Fitting a nanobody to a YppF-like protein

A surface that mixes exposed hydrocarbon with charged groups poses a chemical problem: a binder must cover the greasy parts without leaving charges stripped of water and unpaired. This site on the YppF-like protein from Anaerobacillus was such a surface, with leucine, valine, aspartate and lysine on helices beside an aromatic loop. All structures and outcomes here came from a predictive model, not from measurement, and real binding may differ.

Target, possibly one domain of the protein: MIVKMLIEKYILDKNDKPVNVNQLLDYATLCYVNNQLTIWQYKSLVKELMLRGATKPEFYFEELTPELTLQ

Starting nanobody: QVQLQESGGGLVQTGGSLRLSCKASGRTSGIFFMAWSRQAPGKQREFVASIFPYYGDTYYSGSVKGRFTVSRDNAKETVYLQMNDLKPEDSAVYYCAAVLPPGASSPHGLYLYWGRGTQVTVSS

Modelled complex:
């Protein structure tokens, strides 16, 4: 699966456009948990999204400040 | 390394409510993403809900949207699922899932961990 297809699926599911690549990384991970992606498709998407600037905190329970992330 | 413990399941009448908790423990510093899923007898495990870490936005499956609310308490390393207006078709084992990012020494690991599950039974 390529990033373009992921964006199309996101829009269909969320009925809204993704704001940034981190939302796409979250969505790809959701698709993986929901058995809609193989591990290989998921790893490929993660690699491509990281190349496009996706970043995640190492701790799920620690929130990023959106202003710091966007700057 | 990480342990996920679901709680709060039980027997409830149609129209009732339950609140599920998923406590993360162990090496929780590596947790990347958490979600709720469920599996009814004879069916595949299906996604239920997640709260995304970046903006705190939520995603729900169509079957539970408007009835279930996902939330988290970061200080307690716990994710919650508030289930209202329960229906018999919501009867399932509810699982908490966590995805850990690639480790420093293994960039290819994206490990999916499941808790032991908690049974929810909705009577007619």
């Amino acid at each position: 699966m390529i990033v373009k297809m992921l964006i199309e699926k996101y829009i269909l599911d969320k009925n809204d456009k993704p704001v940034n690549v981190n939302q796409l990384l979250d969505y790809a991970t959701l698709c993986y948990v929901n058995n809609q992606l193989t591990i290989w498709q998921y790893k490929s998407l993660v690699k491509e999204l990281m190349l496009r600037g996706a970043t995640k905190p190492e701790f799920y329970f620690e929130e990023l400040t959106p202003e710091l992330t966007l700057q | 390394q990480v342990q996920l413990q679901e709680s709060g399941g039980g027997l409830v009448q149609t129209g009732g409510s339950l609140r599920l908790s998923c406590k993360a423990s162990g090496r929780t510093s590596g947790i990347f993403f958490m979600a709720w899923s469920r599996q009814a007898p004879g069916k595949q495990r299906e996604f239920v809900a997640s709260i995304f870490p970046y903006y705190g936005d939520t995603y729900y499956s169509g079957s539970v949207k408007g009835r279930f609310t996902v939330s988290r308490d970061n200080a307690k390393e716990t994710v919650y699922l508030q289930m209202n207006d329960l229906k018999p078709e919501d009867s399932a084992v509810y699982y908490c899932a966590a995805v850990l990012p690639p480790g420093a020494s293994s960039p290819h690991g994206l490990y999916l961990y499941w808790g032991r599950g908690t049974q929810v039974t909705v009577s007619s």

Numbering ran sequentially along each chain, without an antibody scheme. Each mutant was compared with the parent sequence, the best design up to that point.

1. F33V+I51M scored far below the parent sequence. In CDR1, F33 had covered target D26, T29, L30 and V33, while the backbone of CDR2 residue I51 had hydrogen-bonded to target Y60. The mutant could not be placed reliably. Valine may have been too small to replace the ring, but neither mutation was tested alone.

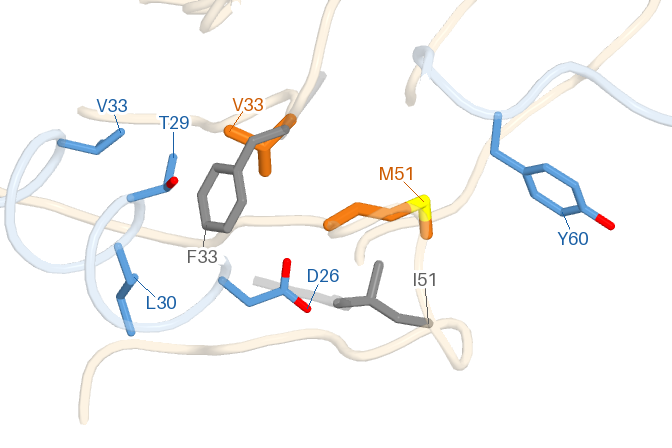
F33V+I51M, with old side chains in gray, new ones in orange, and target D26, T29, L30, V33 and Y60 in blue. In every panel, a dashed line is a polar contact in that particular model; the text counts only contacts that most of the models share.

2. With Y59F in CDR2, the modelled interface improved, and this mutant became the parent sequence. The ring still lay against target K14, Y27 and L30 but exchanged D13 for Y10, while binder Y54 lost touch with target N22. Removing the hydroxyl plausibly suited these neighbors, since even lysine offers a long hydrocarbon stem.

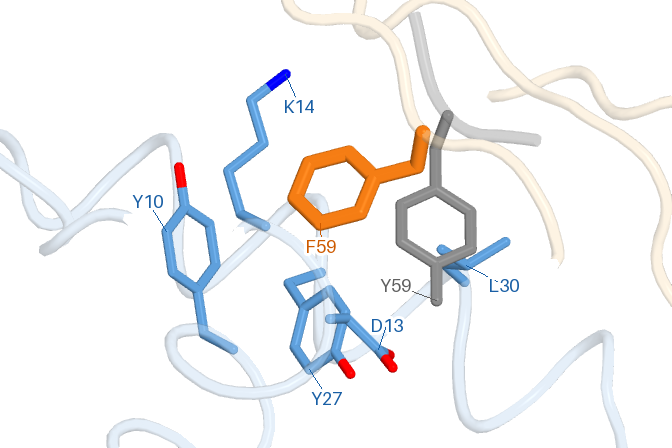
Y59F among target Y10, D13, K14, Y27 and L30.

3. Y54E lowered predicted affinity. This CDR2 tyrosine had rested on target P57, whereas glutamate found no lasting partner. The binder shifted, and its Y55 stopped packing against target N20. Repulsion from the nearby target D26 may have contributed.

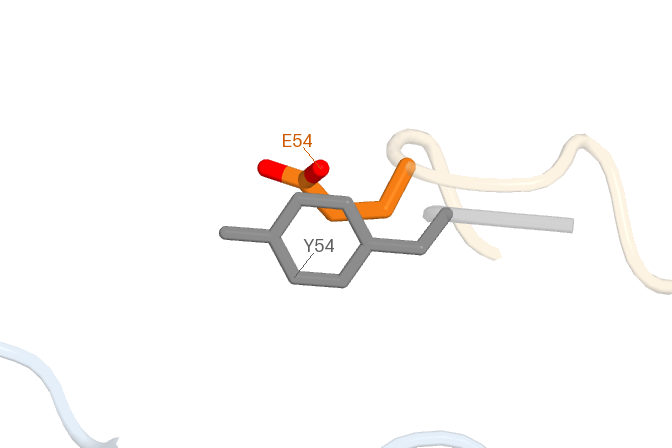
Y54E, with the old binder overlaid on the new pose.

4. F52R made the modelled interaction much weaker. The CDR2 phenylalanine had lain across target D26 and L30, and no dependable arrangement emerged with arginine. A neighboring aspartate was thus no guarantee that a positive charge would fit, perhaps because the flat, nonpolar ring was needed against the leucine.

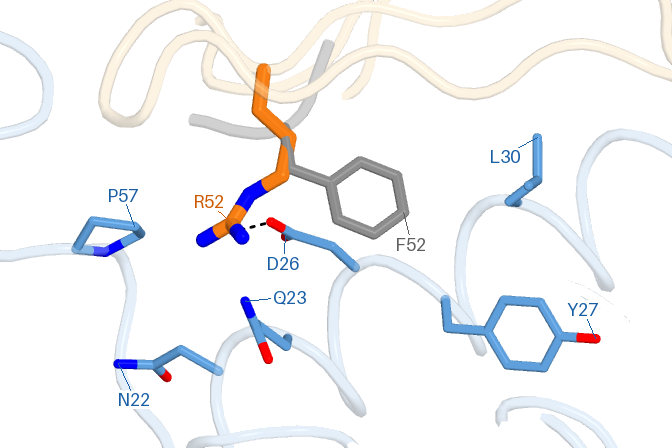
F52R with target N22, Q23, D26, Y27, L30 and P57.

5. With I51Y+T58V, the modelled interface deteriorated sharply. Both CDR2 residues had made backbone hydrogen bonds, I51 to target Y60 and T58 to target K14. New side chains can disturb such bonds by reshaping a loop, but the mutant's placement was too uncertain to show this or to implicate either mutation.

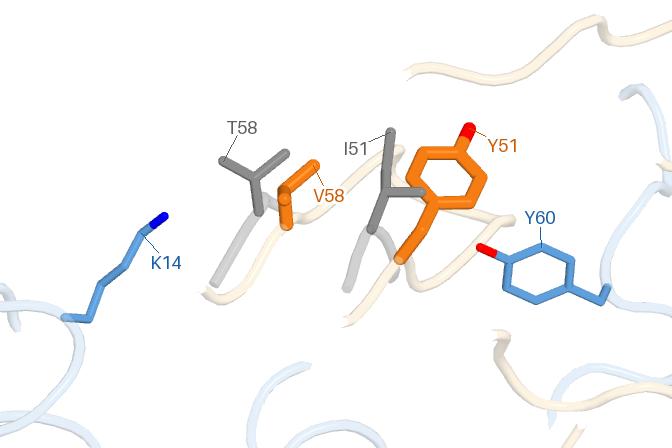
I51Y+T58V laid onto the earlier pose, beside target K14 and Y60.

6. T28M+F59V was predicted to diminish binding greatly. Binder T28 in CDR1 had lacked a stable contact, whereas binder F59 had nestled among target Y10, K14, Y27 and L30. Loss of the ring seemed the likelier cause, although the paired mutations gave no trustworthy complex to inspect.

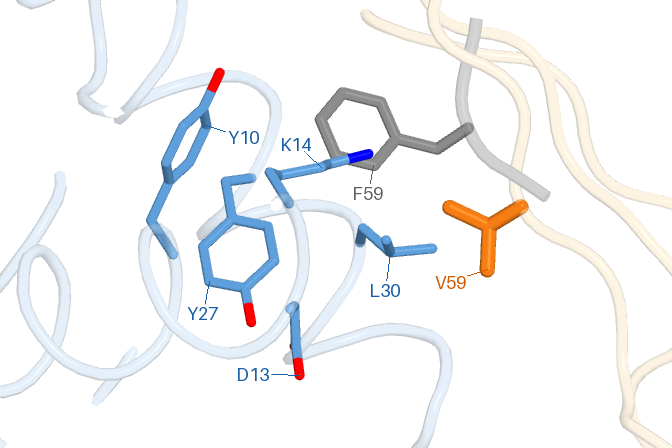
F59V with target Y10, D13, K14, Y27 and L30.

7. I31V left predicted affinity essentially unchanged and was not kept. The shorter CDR1 side chain lost its contact with target Y60, while binder F32 gained one with target D26, possibly in compensation.

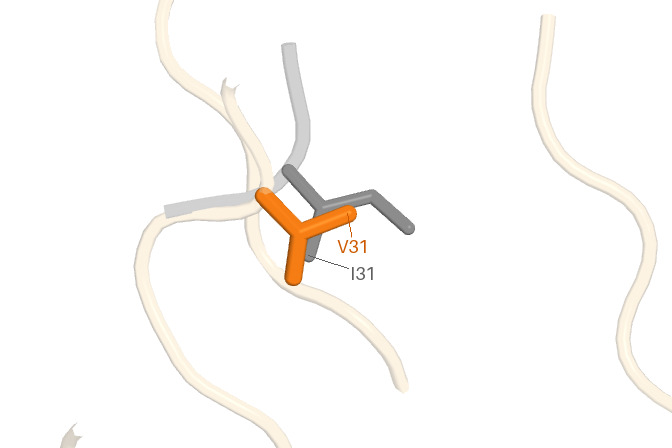
I31V, with the old binder superimposed on the new pose.

8. F32I+Y54R was predicted to boost binding, and both mutations entered the parent sequence. In CDR1, F32 had touched target T29, K56 and P57, of which isoleucine retained only P57. Binder Y54 had also touched target P57, but arginine added a salt bridge to target D26, packing against E58, and hydrogen bonds to N22 and the backbone of T55 and K56. Given the result for glutamate, this suggested a site suited to a positive hydrogen-bond donor, though arginine's contribution was never isolated.

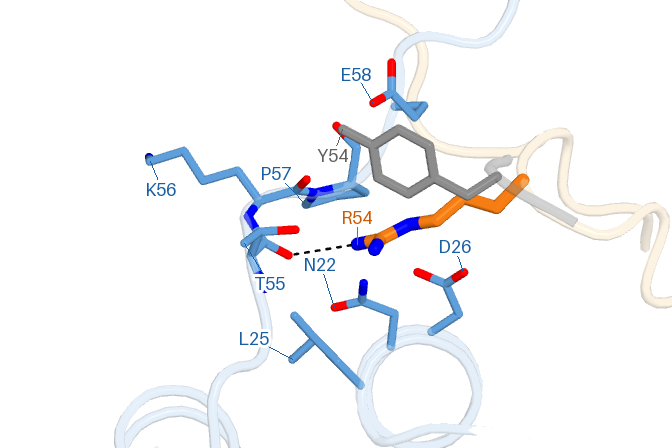
Y54R among target N22, L25, D26, T55, K56, P57 and E58.

9. Predicted affinity was lower for P53M. The CDR2 proline had leaned on target Y60; methionine held no steady contact, and binder R54 lost its hydrogen bond to target N22. Binder A35 reached target L70 and binder K65 paired with target D13, but binder D57 approached the like-charged target D26. Proline's rigidity may have kept the loop aligned.

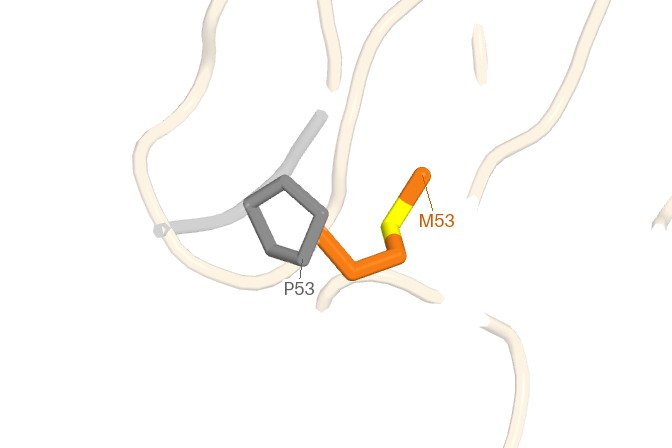
P53M, with the old binder laid onto the new pose.

10. L112F scored about level with the parent sequence and was set aside. Either side chain at this CDR3 position met target V33, so the larger ring found no new partner. Elsewhere, binder K65 gained a salt bridge to target D13, while binder F33 lost target L30.

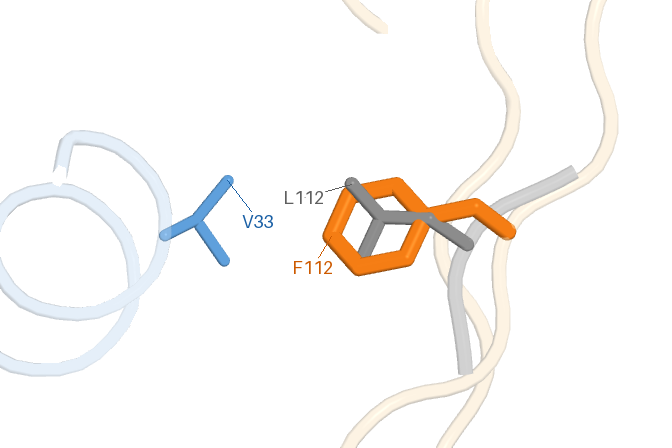
L112F beside target V33.

11. With G30L, the modelled interaction became weaker. The CDR1 glycine had only grazed target F59, leucine made no persistent contact, and the binder moved. Glycine permits backbone angles that leucine resists, which might explain the cost.

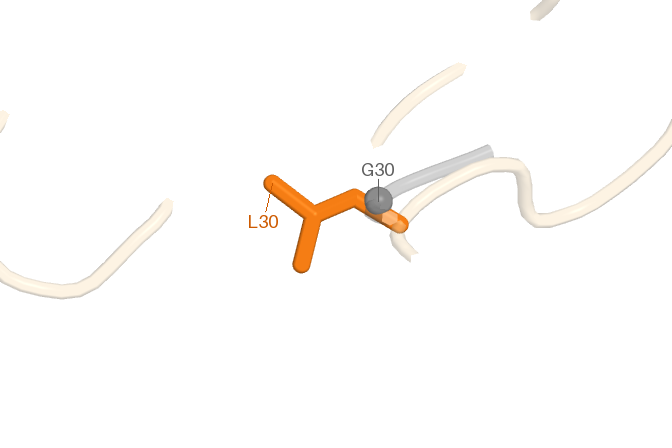
G30L, with the old binder aligned to the new pose.

12. S29G made little difference to predicted affinity and was not retained. The CDR1 serine had merely brushed target F59, F61 and E63, and glycine apparently gave up little by losing these contacts.

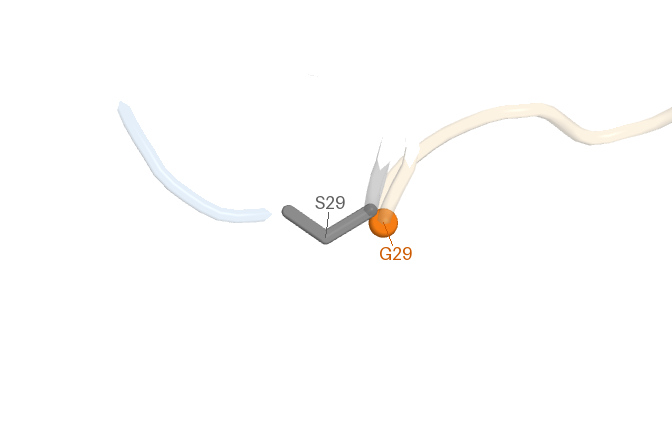
S29G, with the old binder overlaid on the new pose.

13. For H108Y, the modelled interaction stayed about as strong, and the parent sequence stood. In CDR3, tyrosine kept histidine's contact with target K43 and reached V46, but binder P101 parted from target F59. The changes may have cancelled out.

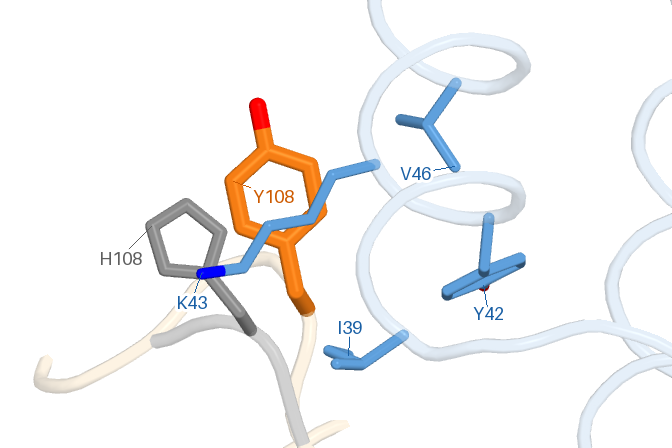
H108Y with target I39, Y42, K43 and V46.

14. I32T scored below the parent sequence. Threonine still met target P57, and binder R54 gained a hydrogen bond to target T55, while binder P101 lost target F59. A smaller, more polar side chain was probably a poorer match for the target proline's hydrocarbon ring.

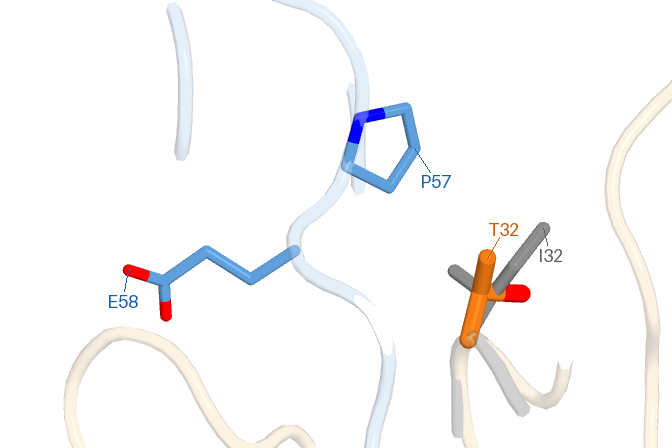
I32T beside target P57 and E58.

15. D57E gave higher predicted affinity and was carried forward. The CDR2 aspartate had hydrogen-bonded only to target Q23. Glutamate kept that bond, added another to target Y10, formed a salt bridge with target K14, and packed against each of them. The extra methylene presumably brought the same charge within reach of new partners. Binder R54 also gained a hydrogen bond to target T55, and binder K65 a salt bridge to target D13.

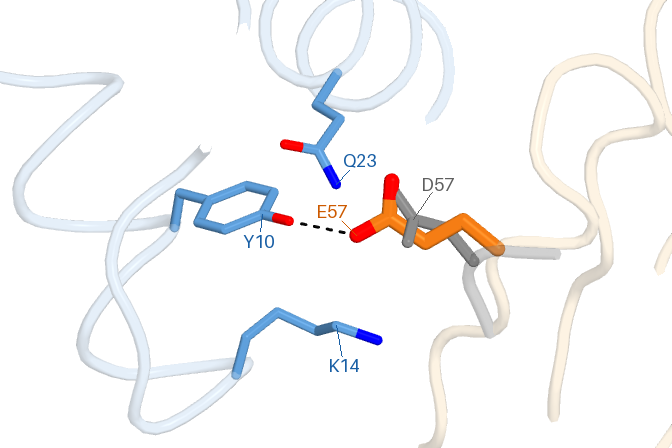
D57E with target Y10, K14 and Q23.

16. F59Y, a return to the starting residue, scored far below the parent sequence. Tyrosine kept target K14, Y27 and L30 but lost Y10. Binder E57 no longer packed against target Y10 and K14, and binder K65 lost its salt bridge. The penalty exceeded the earlier gain from removing the hydroxyl, suggesting that the contacts around E57 depended on phenylalanine here.

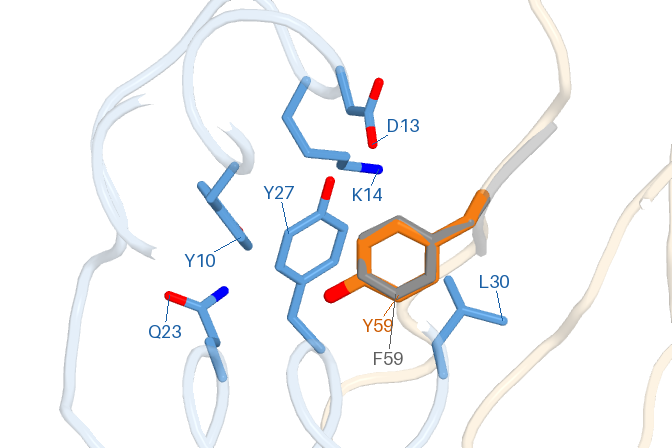
F59Y among target Y10, D13, K14, Q23, Y27 and L30.

17. S105D was predicted to diminish binding. Neither serine nor aspartate at this CDR3 position touched the target consistently, so the contacts did not explain the result.

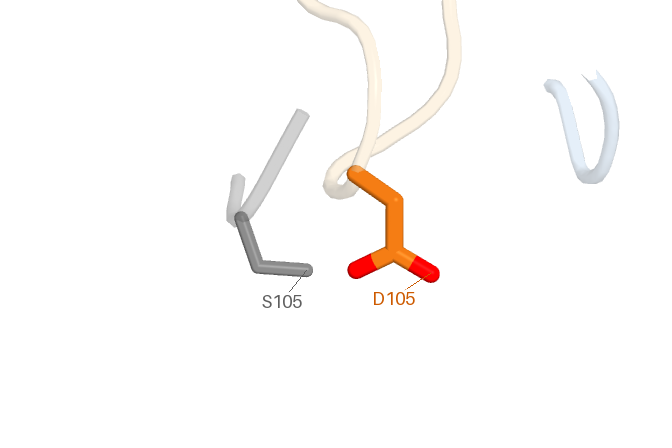
S105D, with no target residue near enough to be drawn.

18. P101G+H108W left predicted affinity roughly where it was and was not adopted. Within CDR3, glycine gave up proline's contact with target F59, while tryptophan spread over target K43, V46 and K47, where histidine had only skimmed K43. The binder shifted, and its R54 lost a hydrogen bond to target T55. Gains and losses may have balanced.

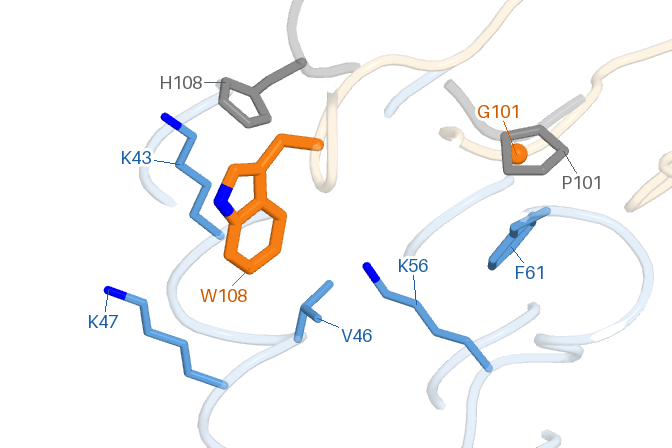
P101G+H108W, with the old binder laid onto the new pose, near target K43, V46, K47, K56 and F61.

The best design overall was mutant 15, carrying F32I+Y54R+D57E+Y59F. It scored far above the starting nanobody, and its interface was predicted with confidence.

Final sequence: QVQLQESGGGLVQTGGSLRLSCKASGRTSGIIFMAWSRQAPGKQREFVASIFPRYGETFYSGSVKGRFTVSRDNAKETVYLQMNDLKPEDSAVYYCAAVLPPGASSPHGLYLYWGRGTQVTVSS

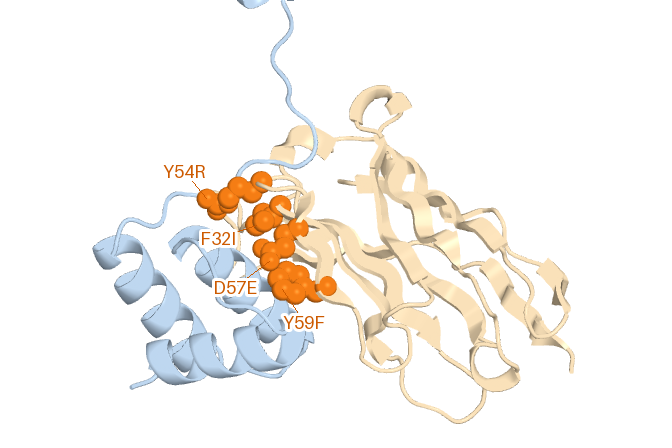
The final complex, with the target in pale blue, the binder in pale orange, and side chains that differ from the start as orange spheres.

The predictions favored a hydrophobic center bordered by long, well-paired charged side chains. Binder F33, F52 and F59 supplied aromatic rings around target L30, with phenylalanine preferred to tyrosine at 59. At the border, glutamate at binder position 57 reached target Y10, K14 and Q23. Arginine at 54 met target D26 and the adjoining loop backbone, and was favored together with isoleucine at 32, which lay on target P57. Binder I31, M34, I51 and P53, helped by framework residues, accommodated target Y60 and F61, while larger aromatic residues in CDR3 brought no clear benefit.

On the binder, the predictions disfavored acids at 54 or 105, arginine at 52, threonine at 32, and larger hydrophobic replacements for G30 or P53. They also argued against shrinking the rings at 33 and 59 or altering I51 and T58, although that evidence came only from paired mutations.